Mutating a nanobody against an HI0074 family protein

The surface covered by this nanobody was helical, with a few hydrophobic side chains set among charged and polar ones. It belonged to a bacterial nucleotidyltransferase substrate binding protein of the HI0074 family. Every structure and binding effect here was computed by a structure prediction model, and none was measured.

The target sequence: MLELTSLEKALSSLEQAIVRSQREPMDEEVRDSVIQRFEYSYELSWKMLKRQLEIDSPTPVSIDAMGFKEMIRESAERGLINNPESWFEYRRQRNMTSHAYNEAKAKQVYKTALVFIQDAKTLLQNLKQRNV

The starting nanobody: EVQLLESGGGLVQPGGSLRLSCAASGFDFSFYIMSWVRQAPGKGPEWVSGISSGGGASYYAASVKGRFTISRDNSKNTLYLQMNSLRAEDTAVYYCARLFEASGNNKPFPRGQGTLVTVSS

Folding the sequences together gives this model.
């Protein structure tokens, strides 16, 4: 049985930051908070997704050997996520926060976080259904 | 399809109150952050208030804080805005929206047709 409390709390925290950011759209600190919480929520989503595939697989070792794109496609085939292309984009954007920072990249990652929250909540809901 | 229908606007004197409603359909309302945005004649849209999907966190523009209260009833797929101590500068068309994009263009995501609030003596 998969423990989902950390992911649930992370997504709640990200959602609150997003709501706050709408009040102060030009505040760089609030925007950076959304970006930081997107990064953390993405990492937890990835971990939970991998753990669920391991639980569902008769050969969990084969999941450990999967590359990123293969794992995302497998997740979509099993109904954990809806659109693998969106999840490829989320990883690309997550990786941008680890490279050279600039205003344009920060705005781009921020926009991605606004879309990501809905897909991550869908993933959480799917994981809950499988672990009841 | 996503549908948002605002109601409750009207003519009110300064100092009065109005309660706006927004009926949502075509999507899972309880899944989405919701906001109120207003547009006064000849001006661009202004974010008024936002509320988290579960209703646990809400925020307000400085111009309305202390006078307006956002709320939602997820069992009825309805968003509300209680407006007290109304002023002439609150005169605008009020829209409910699923998300107000903060990336510098200030354009709301899908929204309704709006409800007119006129504050005049």
């Amino acid at each position: 049985m998969l423990e989902l409390t950390s992911l649930e709390k992370a997504l709640s925290s990200l959602e609150q930051a997003i709501v706050r950011s709408q009040r102060e759209p030009m505040d760089e600190e609030v925007r950076d908070s959304v970006i930081q919480r997107f990064e953390y929520s993405y990492e937890l989503s990835w971990k939970m997704l991998k753990r669920q595939l391991e639980i569902d697989s008769p050969t969990p070792v084969s999941i450990d050997a999967m590359g990123f794109k293969e794992m995302i496609r497998e997740s979509a085939e099993r109904g954990l996520i809806n659109n693998p292309e969106s999840w490829f984009e989320y990883r690309r954007q997550r990786n941008m926060t680890s490279h050279a920072y600039n205003e344009a990249k920060a705005k781009q990652v921020y926009k991605t976080a606004l879309v990501f929250i809905q897909d991550a909540k869908t993933l959480l809901q799917n994981l809950k259904q499988r672990n009841v | 399809e996503v549908q948002l229908l605002e109601s409750g606007g009207g003519l009110v004197q300064p100092g009065g109150s109005l309660r706006l409603s927004c009926a949502a359909s075509g999507f899972d309302f309880s899944f989405y952050i919701m906001s109120w945005v207003r547009q006064a004649p000849g001006k661009g849209p202004e974010w008024v208030s936002g509320i988290s999907s579960g209703g646990g966190a809400s925020y307000y523009a400085a111009s309305v804080k202390g006078r307006f209260t956002i709320s939602r009833d997820n069992s009825k797929n309805t968003l509300y805005l209680q407006m007290n101590s109304l002023r002439a500068e609150d005169t605008a068309v009020y829209y409910c929206a699923r998300l107000f994009e903060a990336s510098g263009n200030n354009k709301p995501f899908p929204r309704g047709q709006g409800t007119l609030v006129t504050v005049s003596s």

Residues were numbered sequentially along each chain, not by an antibody scheme. Each trial began from the best design so far, the parent.

Trial 1 made I51R in CDR2, where the isoleucine grazed target V19. Judged against the parent, the variant's predicted hold was far looser. No reliable pose emerged, and so faint a contact hardly explained the loss. Perhaps arginine disturbed the nanobody's own packing.

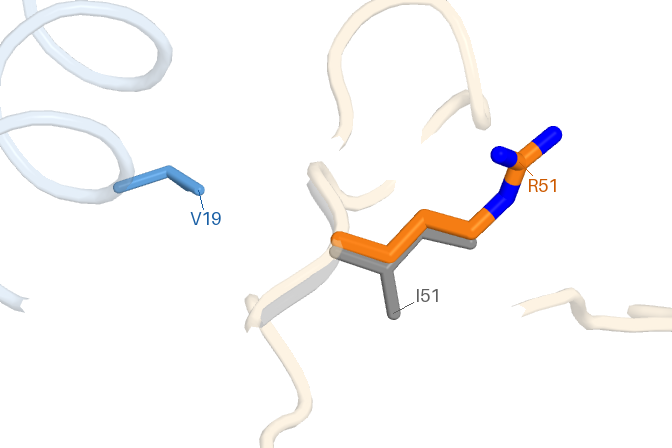
I51R near target V19, with the old side chain gray, the new one orange and the target blue. These views use one predicted model apiece and draw its polar contacts as dashes; some don't hold up in repeat predictions, and the text doesn't count them.

Trial 2 made F31S in CDR1. The phenylalanine lay against target K121 and Q125, its backbone hydrogen-bonded to that lysine. The variant was modelled as a severely compromised binder, with no dependable pose. Serine was probably too small and polar to cover those side chains' carbon stems.

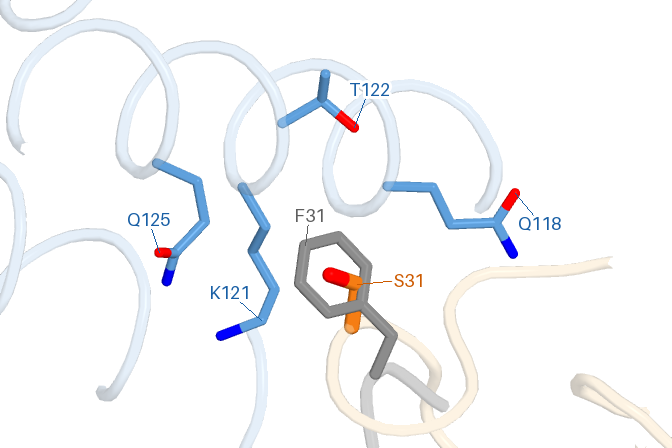
F31S with target Q118, K121, T122 and Q125.

Trial 3 made I33E in CDR1, replacing a residue nestled against target E15, I18 and V19. The binder bearing it was predicted to underperform the parent badly and could not be placed reliably. A carboxylate likely suited neither the hydrophobic patch nor the neighboring acid.

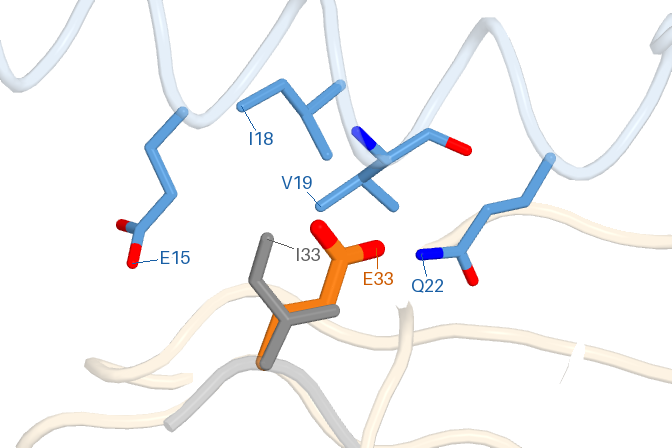
I33E, overlaid on the parent's pose, with target E15, I18, V19 and Q22.

Trial 4 examined F31Y+A57S, changing the ring against target K121 and Q125 and a CDR2 alanine that brushed target Q16 and V19. Predicted binding was greatly diminished, and the pose was uncertain. Either added hydroxyl might have been costly to bury.

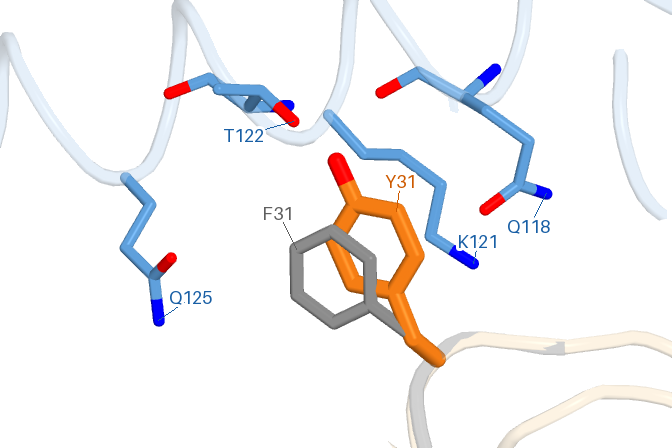
F31Y with target Q118, K121, T122 and Q125.

Trial 5 made S103D in CDR3, where serine just reached target Y110 and K111. The computed hold was about as firm as that of the parent, which was retained. Aspartate found no lasting partner, suggesting that this position contributed little.

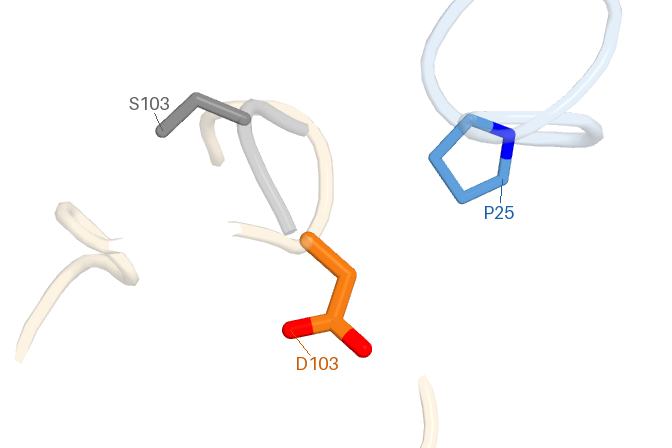
S103D near target P25, with the parent overlaid on the new pose.

Trial 6 made L99H+S103Y in CDR3. The leucine rested on target Q22 and L114, while the serine skimmed target Y110 and K111. The variant behaved in the model as a much poorer binder, without a trustworthy pose. Losing leucine's hydrophobic contact was a plausible cause, though tyrosine's bulk could also have mattered.

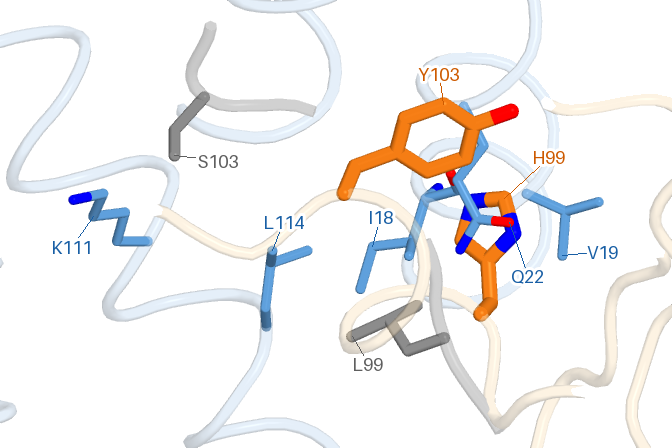
L99H+S103Y, overlaid on the parent's pose, with target I18, V19, Q22, K111 and L114.

Trial 7 made F31Y+A102R, altering the ring beside target K121 and Q125 and a CDR3 alanine against target Q22 and P25. This binder was predicted to fall far short of the parent, and its placement was unresolved. Suspicion fell on tyrosine again, but it was never tested alone, and arginine might have crowded the target.

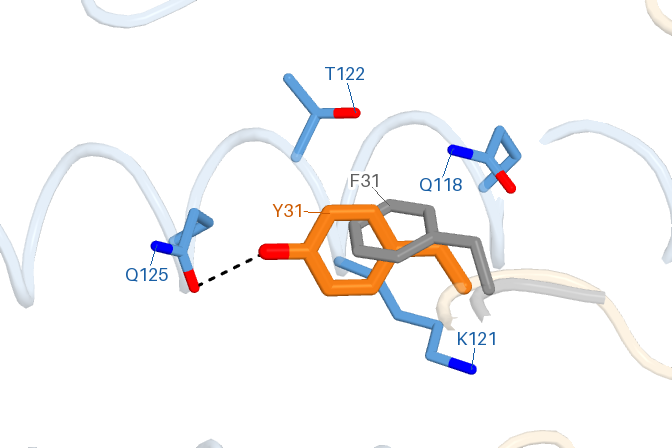
F31Y beside target Q118, K121, T122 and Q125.

Trial 8 examined F31L+N106Y. The phenylalanine met target K121 and Q125, while the CDR3 asparagine had no stable contact. Predicted binding was enhanced, and this became the parent. Leucine stayed against target K121 without the backbone hydrogen bond, and tyrosine had no consistent partner. A compact nonpolar side chain may have fitted position 31 better, but neither mutation was isolated.

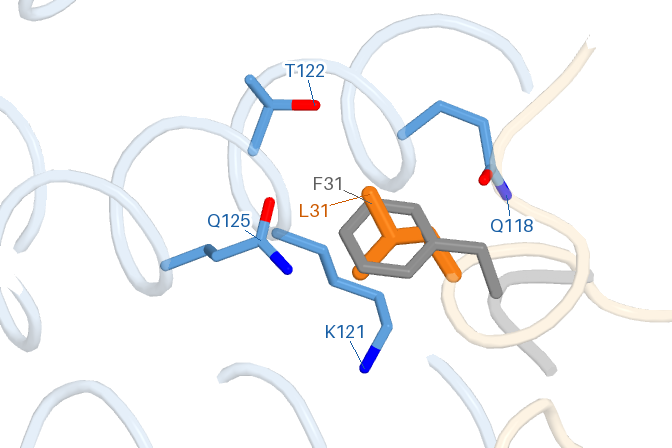
F31L with target Q118, K121, T122 and Q125.

Trial 9 made Y32H+I33D in CDR1, where tyrosine leaned on target Q118 and isoleucine on target E15, I18 and V19. Against the parent, the predicted hold was much looser, with no credible pose. As with I33E, an acid probably clashed with this patch, although histidine may have contributed.

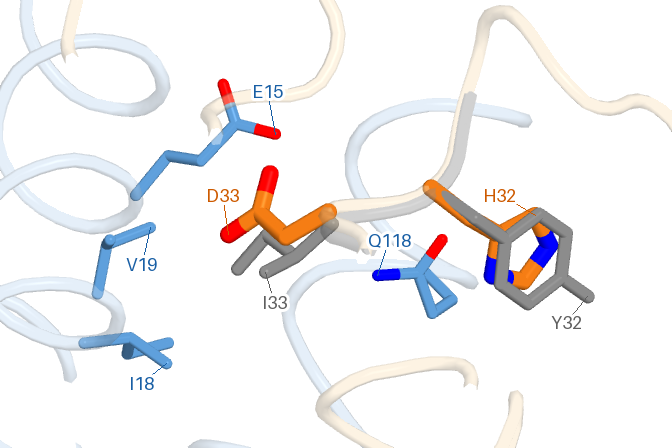
Y32H+I33D, overlaid on the parent's pose, with target E15, I18, V19 and Q118.

Trial 10 made Y32F+E101F. The tyrosine contacted target Q118, and the CDR3 glutamate, originally salt-bridged to target K111, now only grazed it. The variant was modelled as a heavily compromised binder and had no settled pose. Removing a hydroxyl and a charge may have left a poor match for these polar neighbors.

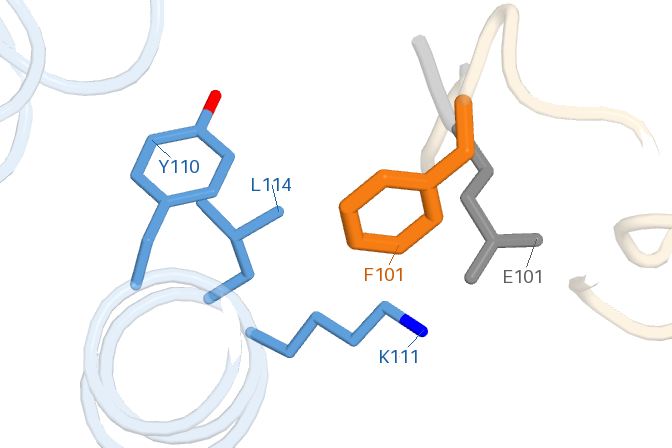
E101F with target Y110, K111 and L114.

Trial 11 made L31I+Y32I, at residues touching target K121 and Q118, respectively. The binder bearing both was predicted to perform like the parent, which stayed. Binder I31 met target K121 and Q125, and binder I32 met target Q118, while binder A102 left target P25. Apparently position 32 could do without a ring or hydroxyl in this pairing.

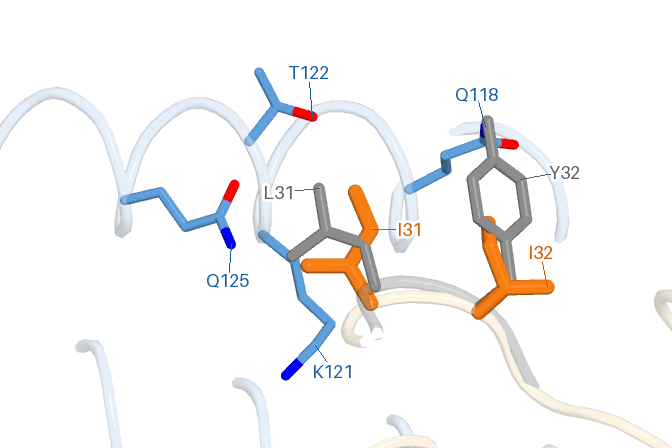
L31I+Y32I with target Q118, K121, T122 and Q125.

Trial 12 examined E101F alone, replacing the glutamate that brushed target K111. Predicted binding was diminished. Phenylalanine made no lasting contact, so it probably sacrificed a loose charge attraction for nothing. The larger loss in trial 10 suggested that Y32F had added harm there.

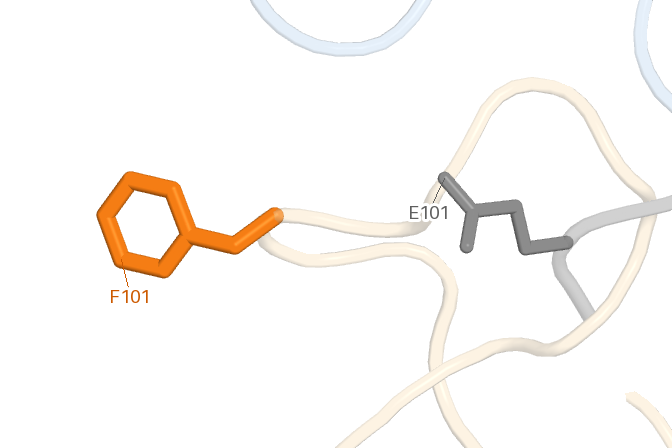
E101F, with the parent overlaid on the new pose and no target residue close enough to draw.

Trial 13 made F100A in CDR3, where the backbone hydrogen-bonded to target Q22. Compared with the parent, the computed hold was firmer, and the mutation was carried forward. Alanine lost that bond and only skimmed target L114. Binder L99 gained contact with target I18, while binder A102 parted from target P25. Removing the ring may have let the loop settle differently.

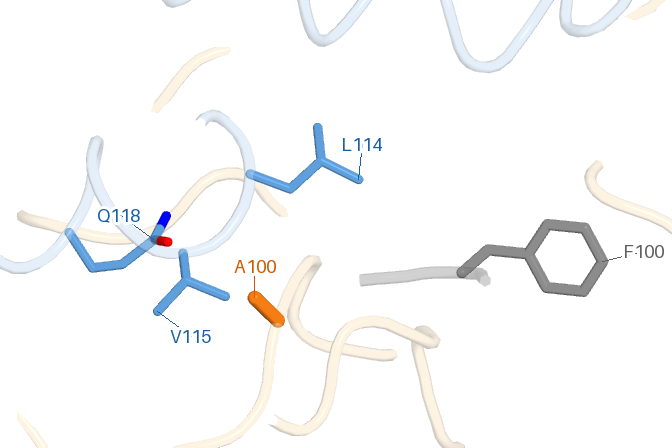
F100A with target L114, V115 and Q118, the parent overlaid on the new pose.

Trial 14 made Y59D in CDR2, where tyrosine lay across target V19, R20 and R23. The variant behaved as an improved binder in the prediction and became the parent. Aspartate formed a salt bridge with target R23, and binder K65 no longer sat near that arginine. Better charge pairing likely outweighed the lost packing.

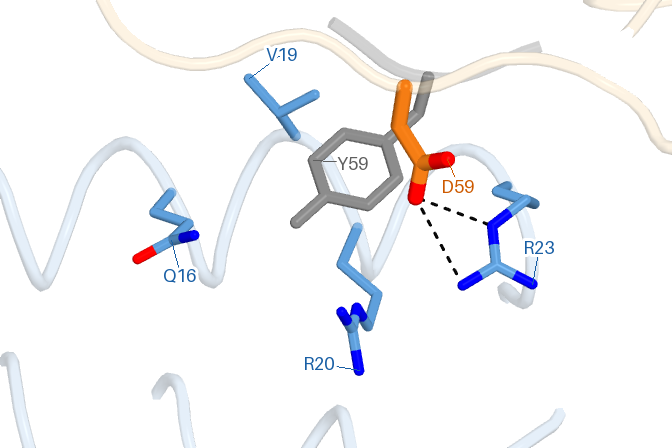
Y59D with target Q16, V19, R20 and R23.

Trial 15 made S52I+A102V. The CDR2 serine touched target E15, and the alanine by now had no stable contact. This binder was predicted to outperform the parent, and both mutations were kept. Isoleucine reached target E15 and Q16, while valine found no regular partner. Binder G104 gained a backbone hydrogen bond to target K111, and binder P108 met target Q22. Broader packing, a CDR3 shift or both could have helped.

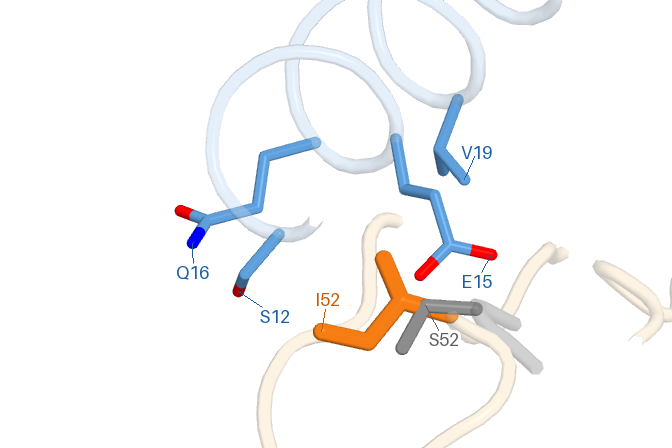
S52I with target S12, E15, Q16 and V19.

The best design was therefore F31L+S52I+Y59D+F100A+A102V+N106Y, predicted to bind far better than the start.

Its sequence: EVQLLESGGGLVQPGGSLRLSCAASGFDFSLYIMSWVRQAPGKGPEWVSGIISGGGASDYAASVKGRFTISRDNSKNTLYLQMNSLRAEDTAVYYCARLAEVSGNYKPFPRGQGTLVTVSS

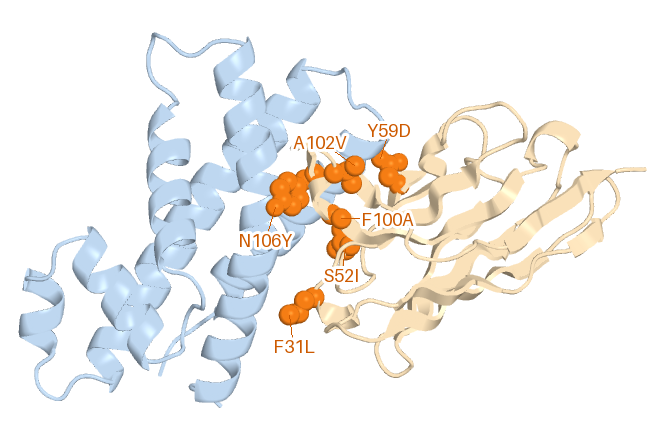
The final complex, target pale blue and binder pale orange, with side chains changed from the start as orange spheres.

What did this target want? The predictions favored aliphatic binder side chains along its helices: leucine or isoleucine at 31 against target K121 and Q125, isoleucine at 33 over target I18 and V19, and probably isoleucine at 52 beside target E15 and Q16. Position 32 accepted tyrosine or isoleucine against target Q118.

They also favored polar partners around that packing, notably aspartate at 59 for target R23. In the final model, binder S53 hydrogen-bonded to target E15 and K121, and binder D28 to target Q125. CDR3 did better with a small residue at 100, and its Y106 ended up against target L114 and V115, while framework W47 covered target Q22 and R23.

The predictions argued against an acid at binder position 33, serine at 31, arginine at 51 and phenylalanine at 101. Tyrosine at 31 and histidine at 99 also looked risky, though both were tried only alongside other mutations.